The target is a DUF1508 domain-containing protein from Bordetella: MGEAETDWRQADDYYWAGAPGWTICRVWVGGAYRYELWHTRDGVGRMVGSRASFQGAVALFEQQAKG

The starting antibody Fv, with VH and VL each numbered sequentially: VH: QVQLPESGPRLVKPSETLSLTCSVSGESINNSNLSWTWIRQHPGKGLEWIGNILYSGSSYYSPSLKTRLTISIDTSKNQFYLRLNSATAADTAVYYCARVDTIRYTGGLLVDLMDVWGQGTTVTVSS VL: DIVMTQSPLSLPVTPGEPASISCRSSQSLVLQGIYLMLDWYLQKPGQSPQLLIYLASIRFSGVPDRFSGSGSGTYFTLKISRVEAEDVGVYYCMQSRFPPPTFGQGTKVEIK

Co-folded model of the target and the binder:
């Protein structure tokens, strides 16, 4: 998906920045890699959810953006 | 009381396979919130993370050992295993198994706690 | 792999004195701008390692409050406000931000 790639800018090997306040990070936790979707508002970050792939985390963001 | 005794041969000849068992007691190894880890400590040196395994059999291996390493799990015996092929003197170490508990912290952060360790078993690779 | 470098490697202390151990990482251990993915372990003589501190500053259950941790992206400190005889052993930092988890080389704390 060209728009998904252009909507998410990779800041380093483990971080992607999307819409203002939204990031995806690749983390090692629970014995596996996970792609975590985070939302930061007023300096407070919350993990919205995690998925096994980057594309899965982007899809999770798209569900949040509709709501 | 959770305990993780390690067992296996204490002497391994070069080129042979180093094989160890971690026997878990006091809880079920079949638990999606836990992962199971091998760590070793070389003589007079620090700790080295070797790899892990989940109850599902999914595993991750240290890149330096990946080509020689197999970690496996048997949930019916409540045990997990280490096999390191083509042993050399550099594999001489105290081997530990350890439990990793994944907890939820503030903001939804997941944190791994390596909170229970076995007593360690010394393996010597020598002619 | 992320290199973890500890200082000092040997730390002789008198009981009742404070002790300070540092740990430096080859890359930042920050997650989401604020979480420091750095743990501390103690291996007492003849024993297995035991978890002391996680997230750079949070004491694990049962760890006395004389132990404290702090740090920034690449530099971390473990402090013992008043060393007791039971605190002797080798202290390791470990990073958990990037696999494989990697340990510092250890700091041996002993009574002089």
């Amino acid at each position: 998906m060209g728009e998904a790639e252009t909507d998410w800018r990779q800041a380093d090997d483990y971080y992607w920045a999307g819409a203002p306040g939204w990031t995806i990070c690749r983390v090692w936790v629970g014995g596996a890699y996970r792609y975590e979707l985070w939302h930061t508002r007023d300096g407070v970050g919350r993990m919205v959810g995690s998925r096994a792939s980057f594309q899965g985390a982007v899809a999770l963001f798209e569900q949040q953006a509709k709501g | 009381q959770v305990q993780l005794p390690e067992s296996g041969p204490r002497l391994v000849k070069p080129s042979e396979t180093l094989s160890l068992t971690c026997s878990v007691s006091g809880e079920s190894i079949n638990n999606s919130n836990l992962s199971w880890t091998w760590i070793r400590q070389h003589p007079g040196k620090g700790l080295e993370w070797i790899g892990n395994i989940l109850y599902s059999g999914s595993s991750y291996y240290s890149p330096s050992l990946k080509t020689r390493l197999t970690i496996s799990i048997d949930t019916s015996k409540n045990q997990f295993y280490l096999r390191l092929n083509s042993a050399t003197a550099a594999d001489t170490a105290v081997y530990y198994c350890a439990r990793v508990d994944t907890i939820r912290y503030t903001g939804g952060l997941l944190v791994d706690l390596m909170d229970v360790w076995g007593q360690g078993t010394t393996v010597t690779v020598s002619s | 792999d992320i290199v973890m470098t500890q200082s000092p490697l040997s730390l002789p202390v008198t009981p009742g004195e404070p002790a300070s151990i540092s740990c430096r990482s080859s890359q930042s251990l920050v997650l989401q701008g604020i979480y420091l993915m750095l743990d501390w372990y103690l291996q007492k003589p003849g024993q297995s390692p035991q978890l002391l501190i996680y997230l750079a500053s949070i004491r694990f259950s049962g760890v006395p409050d004389r132990f404290s941790g702090s740090g920034s992206g690449t530099y971390f400190t473990l402090k013992i406000s008043r060393v007791e005889a039971e605190d002797v052993g080798v202290y390791y930092c470990m990073q958990s931000r990037f696999p494989p988890p990697t340990f510092g080389q250890g700091t041996k704390v002993e009574i002089k």

All structures and binding outcomes here are computed predictions, and none comes from an assay.

VH G108, in CDR-H3, only grazes the target's M47. How does predicted affinity change with the swap G108L? It falls, and the starting design remains the parent. The variant has no reliable modelled pose. The neighbouring VH G107 makes a backbone hydrogen bond with the target's M47, and this stretch may need glycine's flexibility or small size to lie so close.

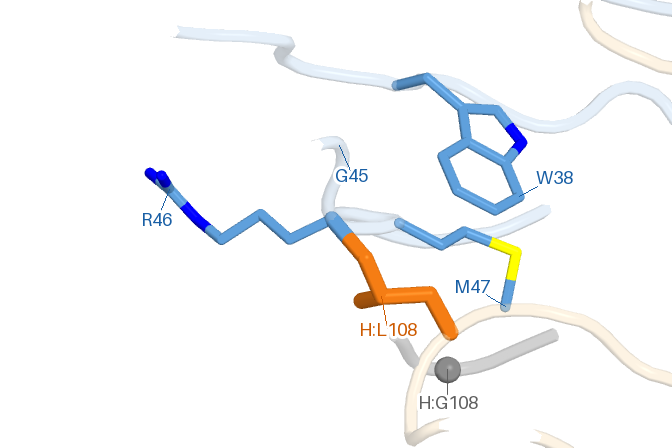
VH G108L beside the target's W38, R46 and M47, with the old side chain gray, the new one orange and target residues blue, as in all the close-ups. The close-ups each come from a single predicted structure, whose polar contacts are dashed; only those that persist from model to model count as bonds in the text.

VH L110, in the same loop, rests against the target's V29 and M47. Does L110Y favour or disfavour binding? It disfavours predicted binding and is dropped. No convincing pose emerges. Leucine suits these aliphatic partners, whereas tyrosine brings a rigid ring and a hydroxyl that may be hard to accommodate.

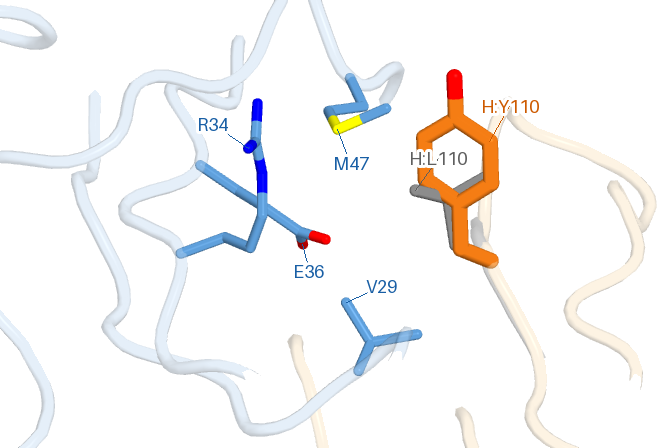
VH L110Y with the target's V29, R34, E36 and M47.

Does L110W, replacing that same VH leucine against the target's V29 and M47, strengthen the antibody's hold? No, predicted binding gets much weaker, and leucine stays. The pose is again uncertain. Since the larger ring fares worse, the likely limit is fit: more hydrophobic surface helps only if there is room for it.

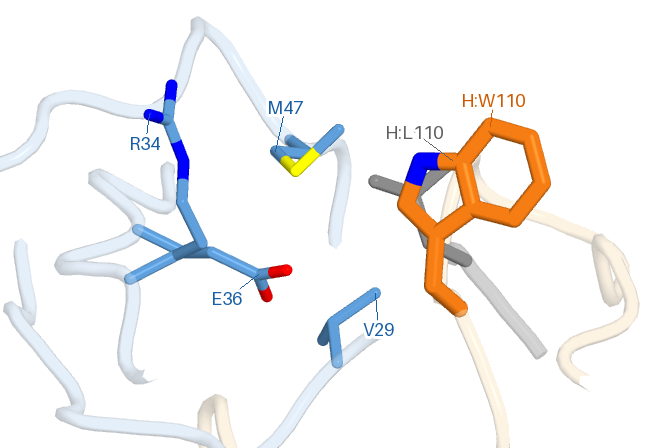
VH L110W with the target's V29, R34, E36 and M47.

VH S35, in CDR-H1, just brushes the target's G30 and G31. Would you expect S35N to help engage the target? Yes, it is predicted to help, and this variant becomes the parent. The asparagine settles against the target's G31, as does VH L54, while VH T102 loses its packing with the target's G30. Glycines leave their backbone exposed, and a slightly longer polar side chain probably reaches it better than serine does.

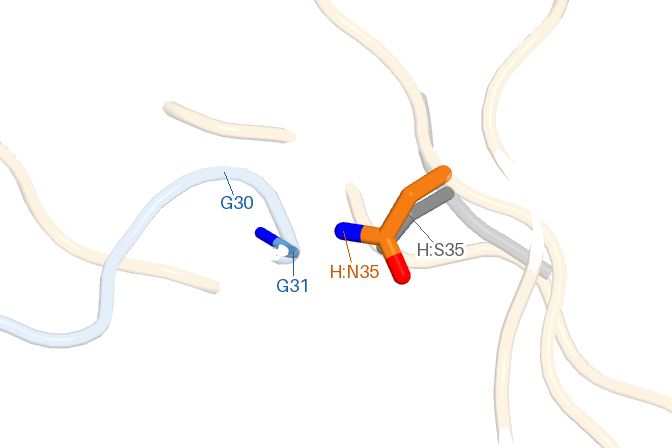
VH S35N beside the target's G30 and G31.

VL I34, in CDR-L1, has no lasting contact with the target. Should I34Q go forward in affinity maturation? It looks optional: predicted binding is about the same, and the parent keeps isoleucine. The glutamine does form a hydrogen bond to the backbone of the target's G45. That bond may simply repay the cost of giving up bonds to water.

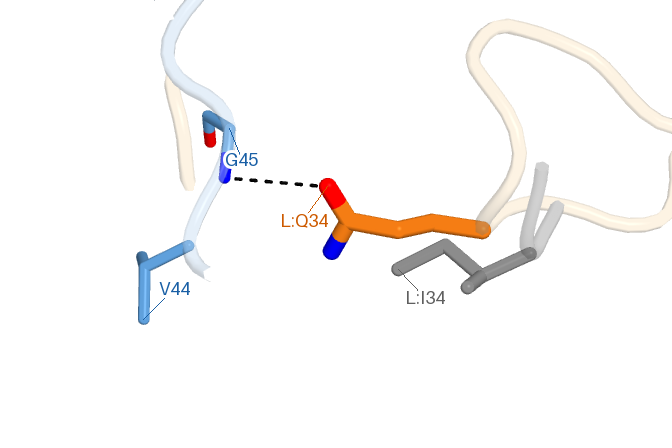
VL I34Q near the target's V44 and G45.

VH L54, in CDR-H2, now lies against the target's G31. What happens to predicted affinity with L54S? It falls sharply, so the swap is discarded. The variant cannot be placed on the target with confidence. Serine is probably too short to cover the glycine loop from this position.

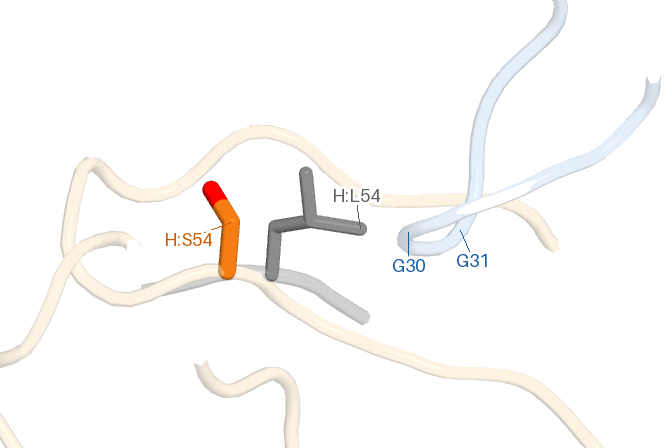
VH L54S with the target's G30 and G31.

VH D112, in CDR-H3, touches the target's V29 and hydrogen-bonds to the backbone of its G30. Is D112N favourable or unfavourable? It is strongly unfavourable to predicted binding, and aspartate stays. There is no dependable pose to inspect. Asparagine has nearly the same shape but loses the charge and trades an acceptor oxygen for a donor, so the carboxylate itself seems to matter, perhaps as a partner for a backbone NH.

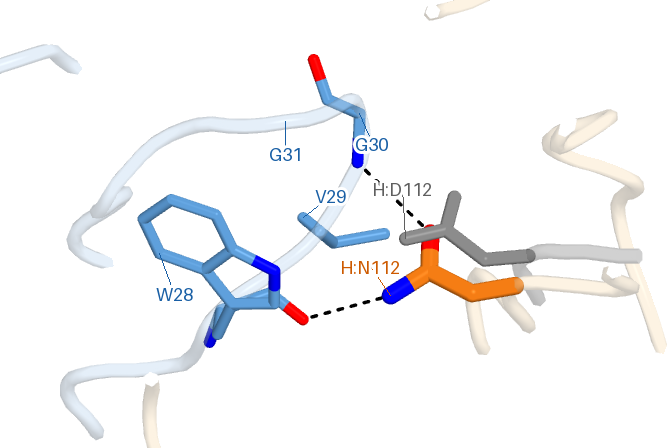
VH D112N beside the target's W28, V29, G30 and G31.

VH N35 sits against the target's G31, and VL F98, in CDR-L3, against its Y14. Do VH N35A and VL F98V together tighten the antibody's grip? No, binding is predicted to be far weaker, and neither is kept. The pose becomes uncertain. Both swaps shorten a contacting side chain, removing an amide in one place and an aromatic ring in the other, but we cannot apportion the loss.

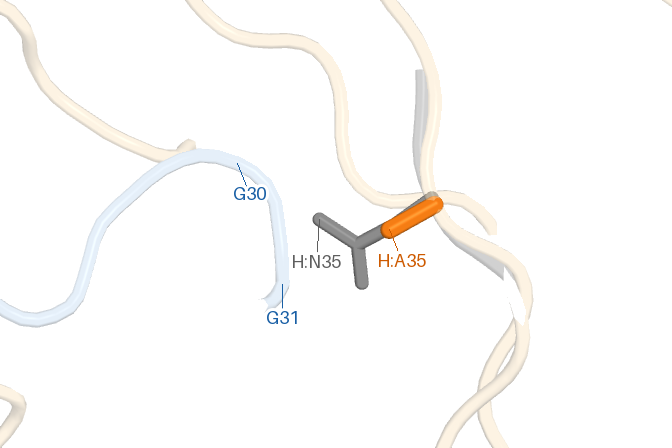
VH N35A, one of the paired swaps, with the target's G30 and G31.

VL P99, in CDR-L3, nestles against the target's W28 and Y33. Would you expect P99A to improve engagement? Yes, the prediction improves, and this is the new parent. Alanine keeps both partners and adds a backbone hydrogen bond to the target's Y33. VL R97 gains a hydrogen bond to the backbone of the target's R26, and VL P101 and VL L31 pick up the target's W28 and C25, respectively, although VH L110 loses the target's V29. Replacing proline frees a backbone NH and loosens the loop, which plausibly lets it settle more closely.

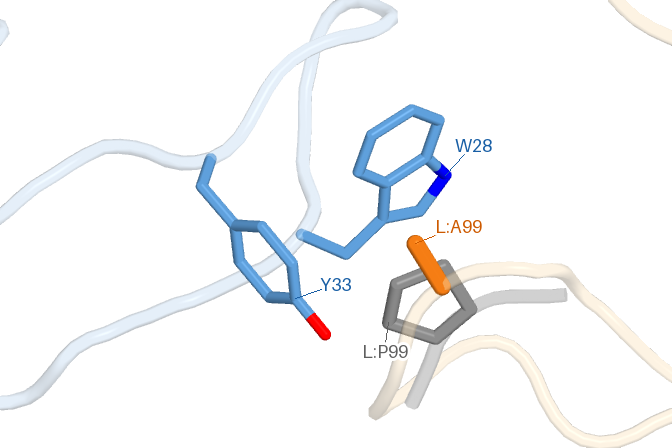
VL P99A with the target's W28 and Y33.

VH T102, in CDR-H3, makes only glancing contact with the target's V29 and G30. Does T102H deserve to go forward? No, it seems to undermine predicted binding badly. No trustworthy pose results. A residue that hardly touches the target can still have little space around it, and histidine may crowd this spot or disturb its own loop.

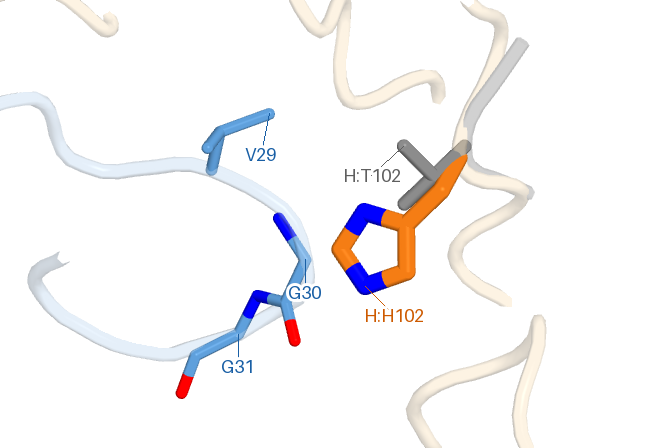
VH T102H, overlaid on the parent's pose, with the target's V29, G30 and G31.

VH N35 contacts the target's G31, while VH Y60, in CDR-H2, leans on its W28. Which way does predicted affinity move with N35L and Y60R together? It drops steeply, and the parent stands. The modelled placement is unreliable. Leucine removes a polar group beside exposed backbone, and arginine replaces an aromatic partner of tryptophan with a flexible, charged one. Either or both could be responsible.

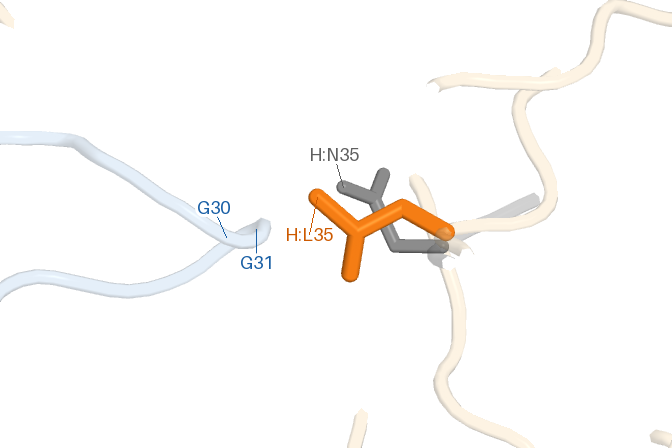
VH N35L, one of the paired swaps, overlaid on the parent's pose near the target's G30 and G31.

VH S56, in CDR-H2, makes no consistent target contact, and VH L109, in CDR-H3, packs against the target's W38. Do S56D and L109R together favour or disfavour binding? They disfavour predicted binding, and both are left behind. The aspartate still finds no partner, while the arginine forms a salt bridge with the target's E36 in place of the tryptophan contact. VH G107 and VH L110 both lose the target's M47, and VL L31 loses its C25. The charge pair apparently cannot offset the lost packing and backbone bonding, though neither swap is tested alone.

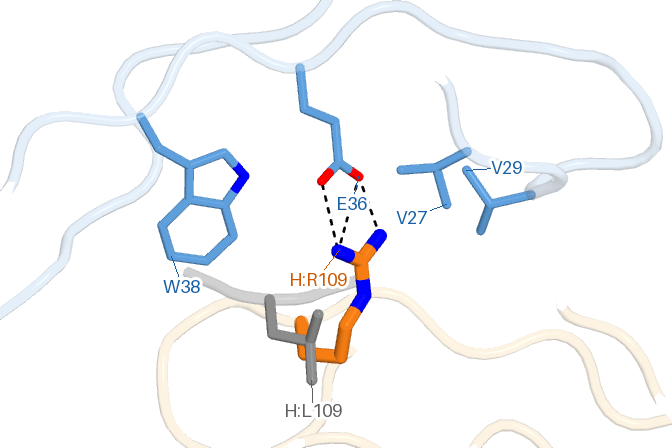
VH L109R, one of the paired swaps, with the target's V27, V29, E36 and W38.

VL Q32, in CDR-L1, hydrogen-bonds to the target's T23 and lies against its C25 and W38, while VL I34 has no stable contact. Do Q32M and I34Q together strengthen the hold on the target? Yes, predicted binding strengthens, and both pass into the parent. Methionine spreads across the target's Y15, T23, C25 and W38, and its backbone hydrogen-bonds to that Y15. The new glutamine again reaches the backbone of the target's G45. A flexible, nonpolar side chain should suit this largely hydrophobic patch. Since I34Q alone made little difference in an earlier parent, methionine is the likelier contributor, but the two may cooperate.

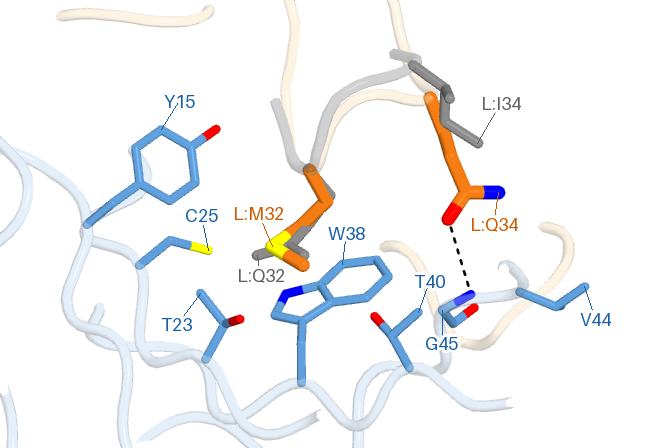
VL Q32M and I34Q with the target's Y15, T23, C25, W38 and G45.

VH L110 rests on the target's M47, and VL V30, in CDR-L1, makes a backbone hydrogen bond to its Y15. Would you expect VH L110T with VL V30A to aid engagement? No, the pair is predicted to hinder it severely and is dropped. No clear pose is found. Threonine is shorter and more polar than leucine, so it may cover the methionine poorly. Alanine could still make the backbone bond but may support its loop less well, and the two effects cannot be separated.

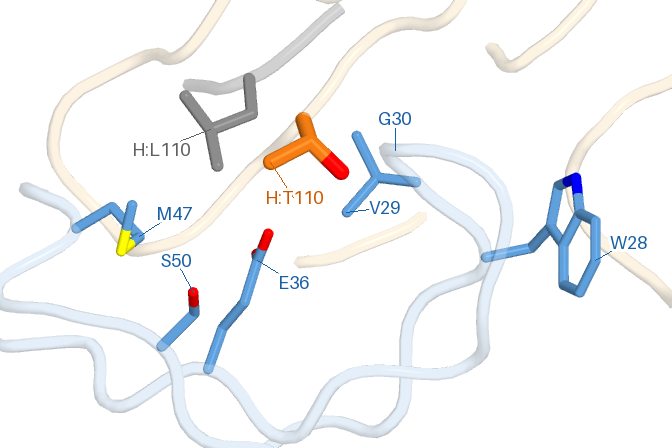
VH L110T, one of the paired swaps, overlaid on the parent's pose with the target's V29, E36 and M47.

VH Y60 still lies against the target's W28. Is Y60L worth carrying forward? No, it seems to cost a great deal of predicted binding. The variant lacks a convincing pose. Here the tyrosine is replaced on its own, and hydrophobic character is not enough, which suggests that the tryptophan prefers a broad aromatic partner.

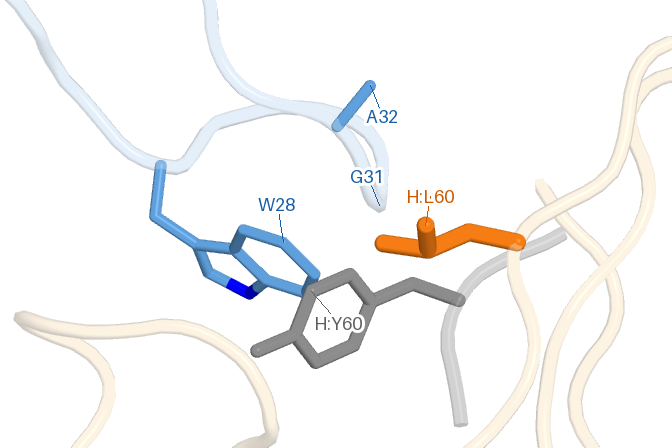
VH Y60L with the target's W28, G31 and A32.

VH L54 covers the target's G31. What does L54Q do to predicted affinity? It holds about steady, and the parent keeps leucine. Glutamine trades that packing for a hydrogen bond to the backbone of the target's G30, while VH N52 comes to lie against the target's G31. Set beside the serine variant, this suggests that reach matters more here than polarity.

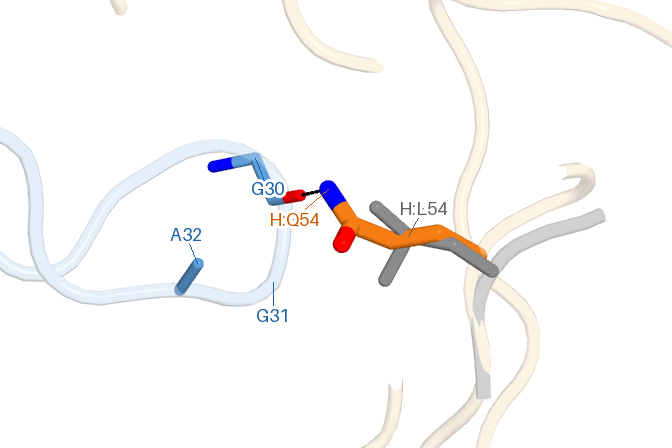
VH L54Q beside the target's G30, G31 and A32.

VL S96, in CDR-L3, scarcely reaches the target's W28. Does S96T favour or disfavour binding? It does neither in the prediction, and serine stays. Threonine remains just as marginal a contact, so its extra methyl group seems to find nothing useful and disturb little.

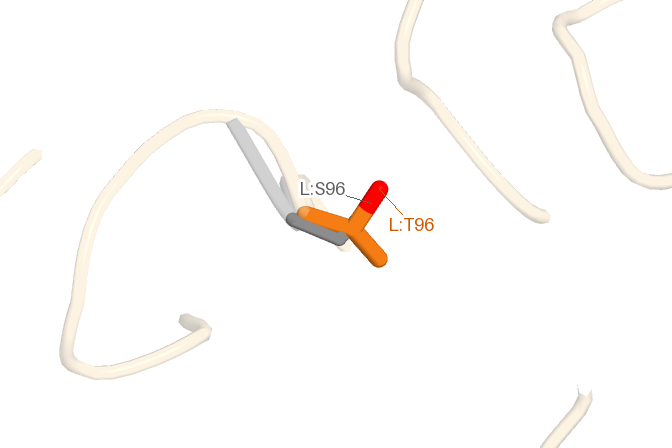
VL S96T, with no target residue close enough to be drawn.

The best design overall carries VH S35N with VL Q32M, I34Q and P99A. It is predicted to bind far better than the starting antibody, with a confidently modelled interface: VH: QVQLPESGPRLVKPSETLSLTCSVSGESINNSNLNWTWIRQHPGKGLEWIGNILYSGSSYYSPSLKTRLTISIDTSKNQFYLRLNSATAADTAVYYCARVDTIRYTGGLLVDLMDVWGQGTTVTVSS VL: DIVMTQSPLSLPVTPGEPASISCRSSQSLVLMGQYLMLDWYLQKPGQSPQLLIYLASIRFSGVPDRFSGSGSGTYFTLKISRVEAEDVGVYYCMQSRFAPPTFGQGTKVEIK

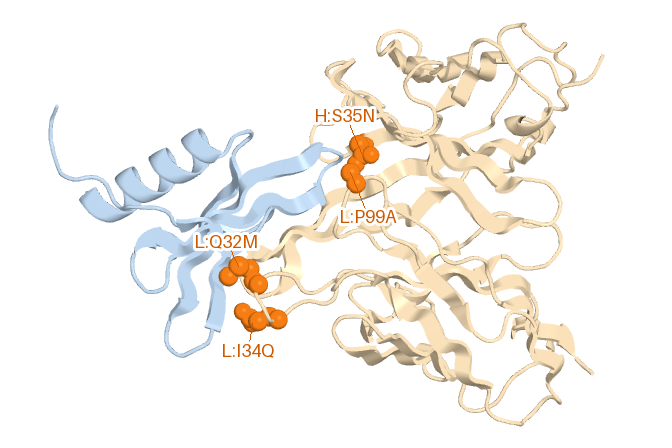
The whole final complex, with the target pale blue, the antibody pale orange and the side chains that differ from the start as orange spheres.

So what does this target want from a binder? On its strands, the predictions favour closely fitted hydrophobic contacts. The target's W28 takes an aromatic ring at VH Y60, with support from VH W49, VL A99 and VL P101. Its M47 and W38 take leucines at VH 110 and VH 109, and the patch formed by its Y15, T23, C25 and W38 suits methionine at VL 32. VL L31, Y35 and F98 add cover over the target's V27, W38 and Y14, respectively.

Around the target's G30 and G31, the predictions favour side chains that reach exposed backbone: aspartate at VH 112, asparagine at VH 35 alongside VH N52, and leucine or glutamine at VH 54. The antibody's own backbone appears to matter too, with glycine at VH 108 beside the bond from VH G107 to the target's M47, and alanine rather than proline at VL 99.

The predictions argue against added bulk at VH 102, 108 and 110, serine at VH 54, losing the ring at VH 60 and neutralising VH 112. They also give little reason to chase a new hydrogen bond or salt bridge for its own sake, especially at the expense of packing that already fits.